# Designing a minibinder for a Nocardia Asp23 family protein

The target is an Asp23 family protein from Nocardia.

Target sequence: MTADELIDRIVAAIDAVDGLRPTVPAGVALPDWVPRLGPHSAVDVAAEAVEIRVTATALPLPPLLDRLSAAVKEILAPTPWAAARLRIVVTDLDAGALDTTGRDDSRPAVS

Starting binder: SEEEYYEVSFSMNFDEDPEEVKRILKKLGEDLGNEAAKRELEEIAKNVDKLKGKRRFRIYIPKN

Modelled complex:
């Protein structure tokens, strides 16, 4: 498995967790000829470490992060990165999306 | 050390809807398993109207 194939699988694992998405940097004033960064930019793979950056779109976070951690550890286990340190960082909370977790706004019919 | 916690580092823009910001901070604090982080977020939420611009926060959530 190549590093690119590994990153593809990790991105898919992030997408499989409802409430998380890969963090894609919001480019400011990038020229049109510069390729836009995709979800693969959320994953850094090195010989001894894998870092994953996610944006939370739902709460509570601990179950979502535990699911992601477990899924990624399963992906790493049969690869040369099995012993790599796994670091998951939540870099952003999407404020509008977090409303949907509890439906806890001023609406009288929903708690 | 860090292997026992998830790092949550996020930005909140206090120039936007302050009631939504306040509610989100309180909800995040209630969902954390860390009482010190909860108190910190609640204190920020009490002062939303006095804050301006984008602010960056870092909290740690224990792993199960």
């Amino acid at each position: 498995m190549t590093a690119d194939e590994l990153i593809d699988r990790i991105v898919a694992a992030i997408d499989a967790v409802d409430g998380l998405r890969p963090t894609v940097p919001a480019g400011v004033a990038l020229p049109d000829w510069v390729p836009r960064l995709g979800p693969h930019s959320a994953v850094d793979v090195a010989a001894e470490a894998v870092e994953i950056r996610v944006t939370a779109t739902a709460l509570p976070l601990p179950p979502l992060l535990d699911r992601l951690s477990a899924a990624v550890k399963e992906i790493l286990a049969p690869t040369p990165w099995a012993a790599a340190r796994l670091r998951i960082v939540v870099t952003d909370l999407d404020a509008g999306a977090l409303d949907t977790t509890g439906r806890d706004d001023s609406r009288p019919a929903v708690s | 050390s860090e292997e026992e916690y998830y790092e949550v580092s996020f930005s909140m823009n206090f120039d936007e809807d302050p009631e939504e910001v306040k509610r989100i901070l309180k909800k995040l604090g209630e969902d954390l398993g860390n009482e010190a982080a909860k108190r910190e977020l609640e204190e920020i939420a009490k002062n939303v109207d006095k804050l301006k611009g984008k602010r960056r926060f870092r909290i740690y959530i224990p792993k199960n």

All structures and effects on binding are computed rather than measured.

## Step 1

Problem: With the starting binder as the template, should I expect E7→M to leave binding intact, or change it?

Solution: It is predicted to change it, for the worse. E7, on the binder's first strand, forms a salt bridge with target R87 and a backbone hydrogen bond with target V90. Methionine lacks the charge, a plausible cause, but the mutant cannot be placed reliably on the target.

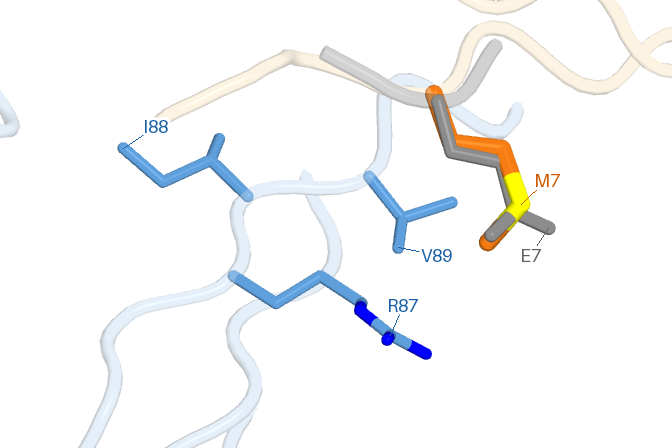
E7→M beside target R87, I88 and V89, with the old side chain gray, the new one orange and target residues blue. In every panel, a dashed line is a polar contact in that particular model; some don't hold up in repeat predictions, and the text doesn't count them.

## Step 2

Problem: I'm worried S9→F might wreck binding. Should I be?

Solution: No, it is predicted to enhance binding. This strand position keeps its backbone hydrogen bond to target V90, while the new ring lies against target V89 and T91, probably covering surface that serine cannot reach. This mutant becomes the template.

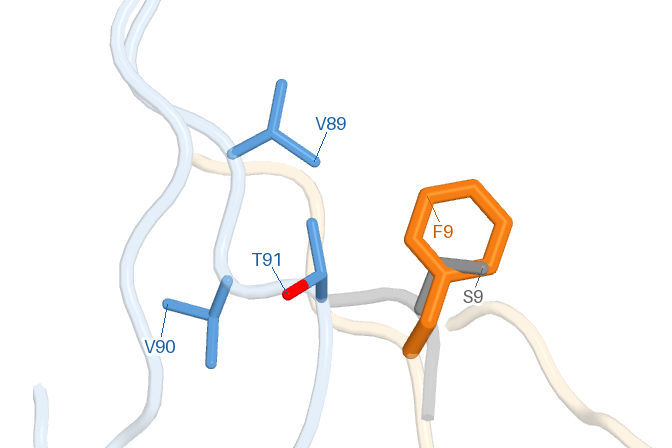
S9→F beside target V89, V90 and T91.

## Step 3

Problem: Compared with the template, does F9→I + L28→F + R56→S improve binding?

Solution: No, predicted binding declines sharply. Binder I9 loses target T91, and helix position 28 trades target L93 for L59 and L61. On the second strand, serine gives up R56's salt bridge to target D92 and hydrogen bond to the T91 backbone. No single mutation can be blamed.

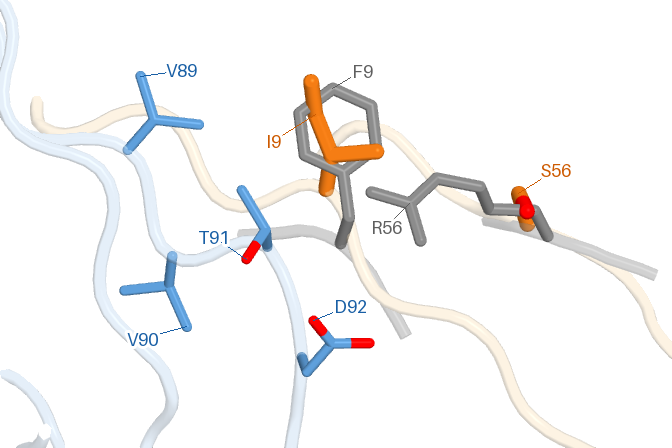
F9→I + R56→S beside target V89, V90, T91 and D92.

## Step 4

Problem: Would one anticipate weaker binding from R23→L + D31→N + R56→A?

Solution: Yes, weaker binding is expected. On the binder's first helix, position 23 makes no lasting contact, and N31 keeps target L59 but loses T101. R56's bonds to target T91 and D92 disappear again, suggesting that they matter, although neither step isolates them.

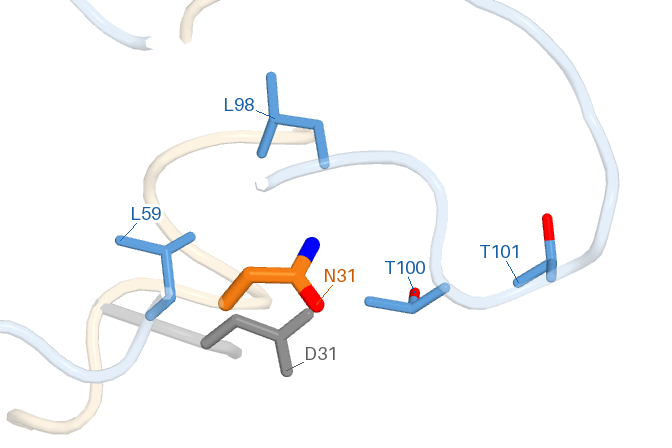
D31→N beside target L59, L98, T100 and T101.

## Step 5

Problem: Should I expect E30→R to preserve binding, or change it?

Solution: It is predicted to preserve it. Neither side chain at this helix position engages the target, which may explain why reversing the charge is tolerated. The template keeps E30.

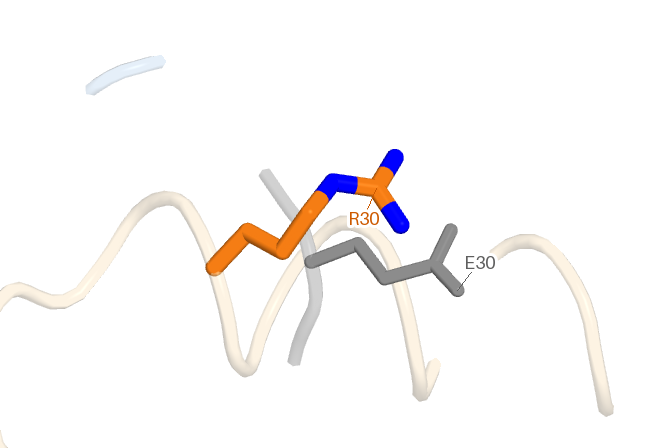
E30→R, with no target residue near enough to draw.

## Step 6

Problem: Should I worry that E3→D might ruin binding?

Solution: No, it seems to leave predicted binding alone. This loop residue shortens but stays acidic, with no persistent target contact either way. The template is unchanged.

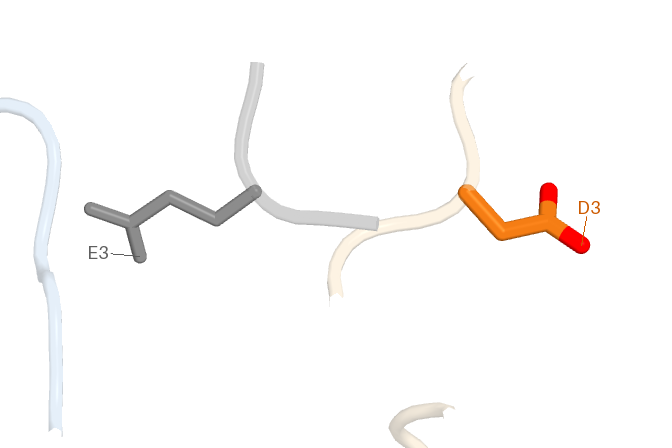
E3→D, with the old binder overlaid on the new pose and no target residue nearby.

## Step 7

Problem: Does the D31→V version bind better than the template?

Solution: No, computed binding declines. Valine still touches target L59 but loses aspartate's contact with target T101. A neighbouring leucine is apparently not enough to make a small hydrophobic residue suit this site.

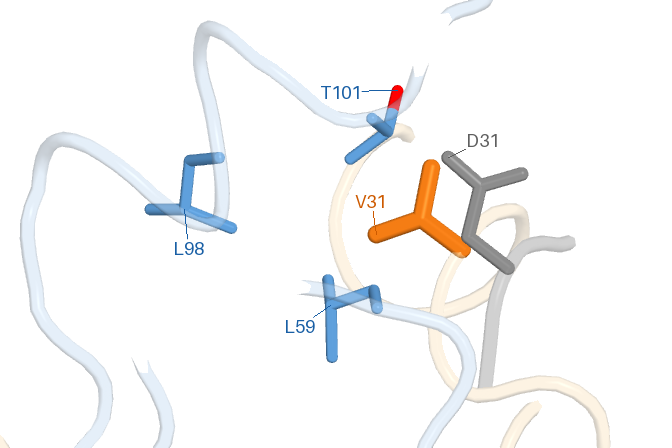
D31→V beside target L59, L98 and T101.

## Step 8

Problem: Would one expect the D31→R variant to bind less well than the template?

Solution: No, one would expect far better binding. Arginine keeps target L59 and loses T101, while binder K27 and L28 now rest against target L98. Binder K63 also no longer sits near the like charge of target K73. The long, positive side chain may help seat the helix more favorably. This mutant becomes the template.

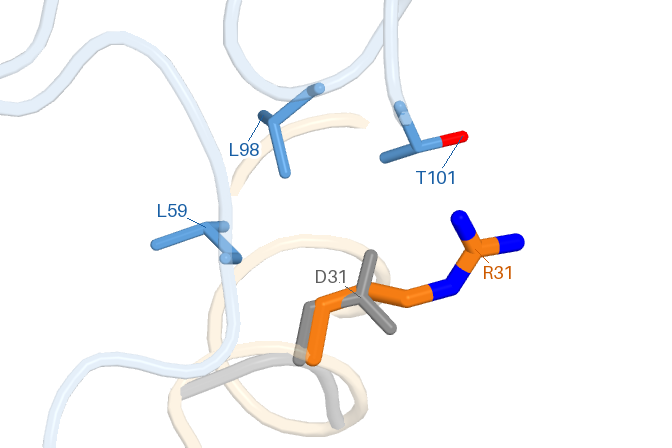
D31→R beside target L59, L98 and T101.

## Step 9

Problem: Is S1→P likely to leave binding intact, or alter it?

Solution: It alters modelled binding for the worse. Neither residue at the binder's N-terminus holds onto the target, so the contacts do not explain the loss.

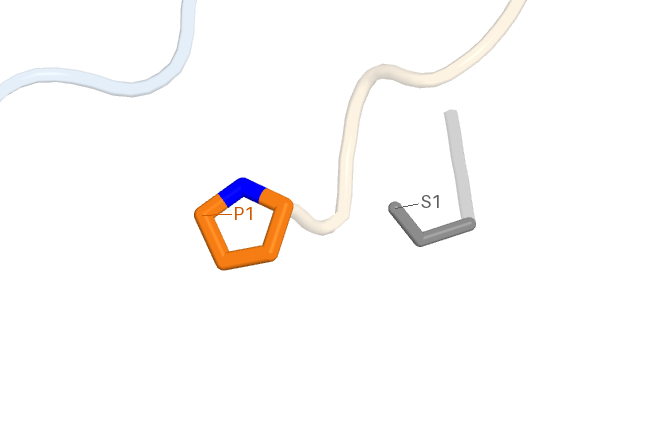
S1→P, with the old binder overlaid on the new pose and no target residue nearby.

## Step 10

Problem: I'm concerned Y6→E + I24→T + I61→F might spoil binding. Should I be?

Solution: Yes, binding is predicted to worsen greatly. Y6, on the first strand, nestles against target L65 and I88 and hydrogen-bonds to target D66 and the L65 backbone. Glutamate merely grazes I88. Binder position 24 still only brushes target L98, binder F61 adds target P62, and binder E4 gains polar contacts. Losing the tyrosine is the likeliest cause, though it is not tested alone.

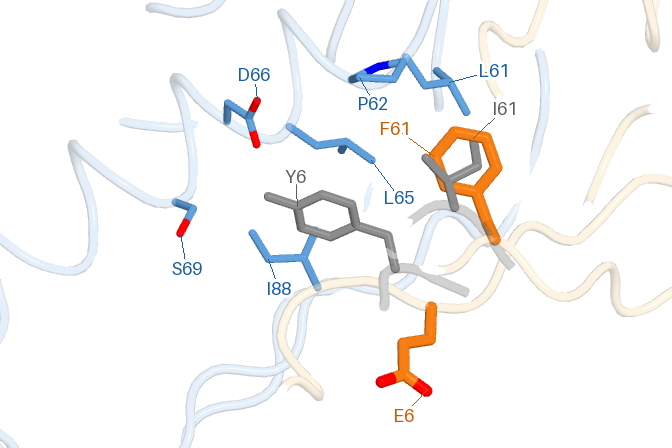
Y6→E + I61→F beside target L61, P62, L65, D66, S69 and I88.

## Step 11

Problem: Relative to the template, does R31→M improve binding?

Solution: No, predicted binding falls steeply. Methionine still meets target L59, but binder K27 loses target L98. Every residue tried at position 31 touches L59, so arginine's advantage probably comes from its positive, hydrogen-bonding tip.

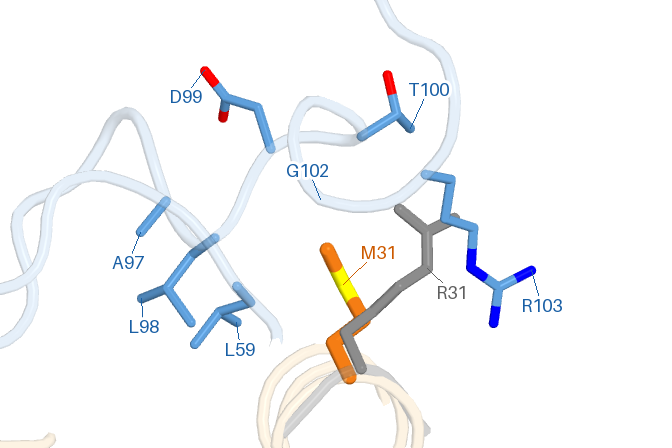
R31→M among target residues including L59, L98 and D99.

## Step 12

Problem: Would one anticipate poorer binding with D15→N?

Solution: No, comparable binding is expected. This loop position forms no stable target contact with or without its charge. The template keeps D15.

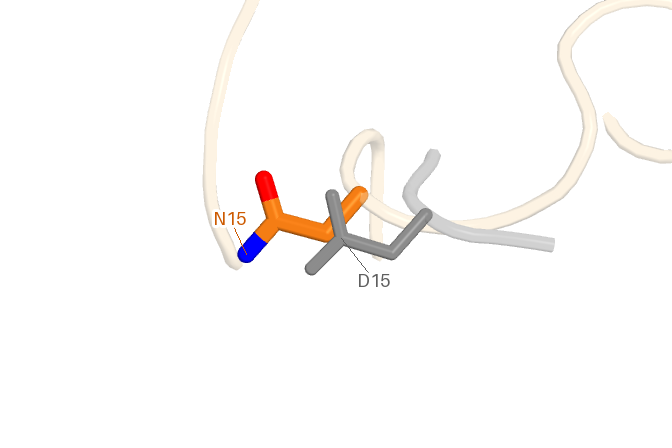
D15→N, with no target residue in range.

## Step 13

Problem: Should I expect F9→I on its own to maintain binding, or change it?

Solution: Expect a change for the worse. Isoleucine retains target V89 and the backbone bond to V90 but misses T91, and binder R56 loses its hydrogen bond to that same threonine. Both serine and isoleucine trail phenylalanine, suggesting that reaching T91 matters.

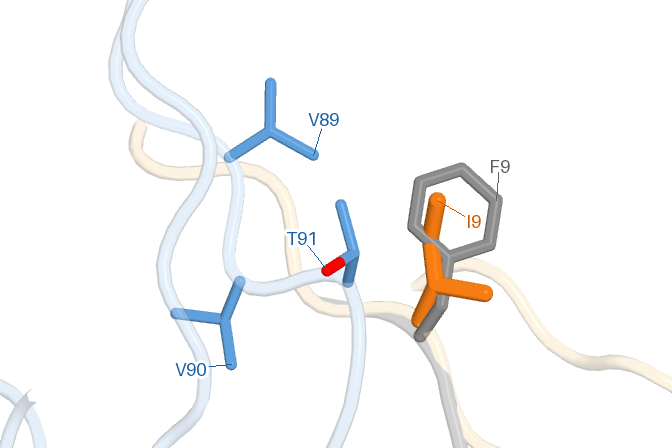
F9→I beside target V89, V90 and T91.

## Step 14

Problem: Need I worry that E3→Y might damage binding?

Solution: No, computed binding seems unaffected. In the current template, binder E3 touches target R85, whereas tyrosine touches target R87 instead, apparently an even trade. The template keeps E3.

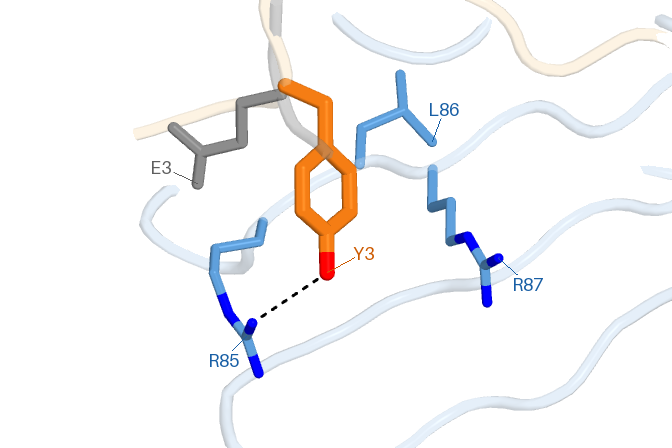
E3→Y beside target R85, L86 and R87.

## Step 15

Problem: Does S11→T + E30→R + L41→V give better binding than the template?

Solution: Yes, predicted binding improves. The positions lie on the binder's first strand, first helix and second helix, and none consistently touches the target before or after, so contacts leave the gain unexplained. E30→R alone is neutral in step 5, and no single mutation can take the credit. All three enter the template.

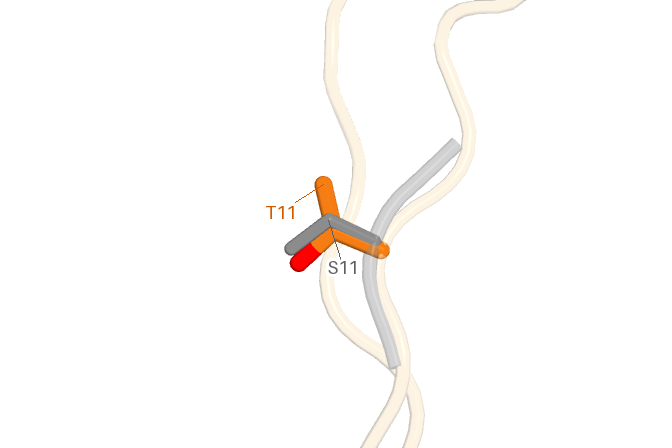
S11→T, with no target residue close enough to show.

## Step 16

Problem: Would one anticipate the E7→D variant binding less well than the template?

Solution: No, similar binding is predicted. Aspartate preserves the salt bridge to target R87 and the backbone bond to V90, and adds contact with V89. Elsewhere, binder F10 reaches target V110 and binder R23 pairs with target D105, but binder R58 nears the like-charged R87. Together with step 1, this suggests that charge matters more than length here. The template keeps E7.

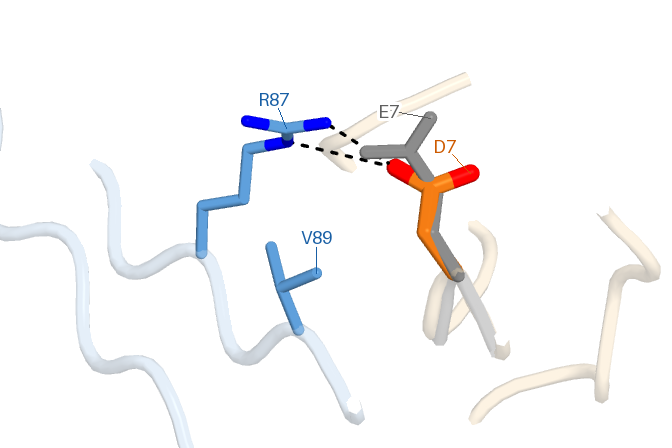
E7→D beside target R87 and V89.

## The resulting design

The best design carries S9→F + S11→T + E30→R + D31→R + L41→V and is predicted to bind far better than the starting binder, with a confidently modelled interface.

Final sequence: SEEEYYEVFFTMNFDEDPEEVKRILKKLGRRLGNEAAKREVEEIAKNVDKLKGKRRFRIYIPKN

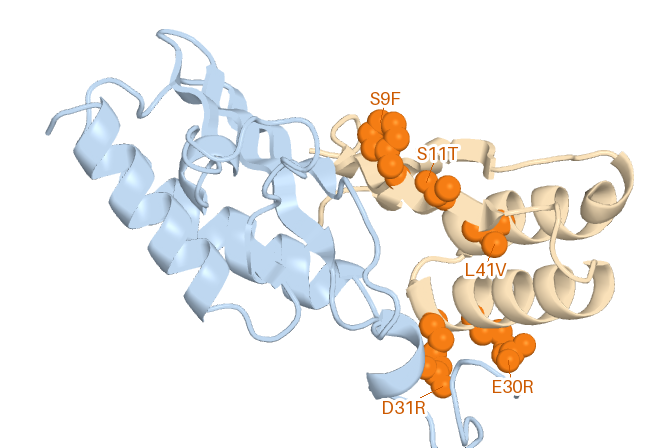
The final complex, with the target pale blue, the binder pale orange and side chains that differ from the start as orange spheres.

## What this target wants from a binder

The predictions favor a binder strand that pairs with the target backbone at V90. Along it, they favor tyrosine at 6, combining packing and hydrogen bonds at target L65, D66 and I88; an acidic residue at 7, facing target R87; and phenylalanine at 9, spanning target V89 and T91.

On the first helix, they favor arginine at 31, which in the final model lies against target L59 and L98 and hydrogen-bonds to the L98 backbone. Binder K27 and R56 form salt bridges with target D105 and D92 respectively, while binder V8, F10, L28, L32 and I61 cover the hydrophobic target residues L61, V90, L93 and L98. These supporting residues are not tested individually.

The predictions argue against methionine at 7, serine or isoleucine at 9, aspartate, valine or methionine at 31, and proline at 1. Combinations that remove Y6 or R56 also fare worse, so both are prudent to keep.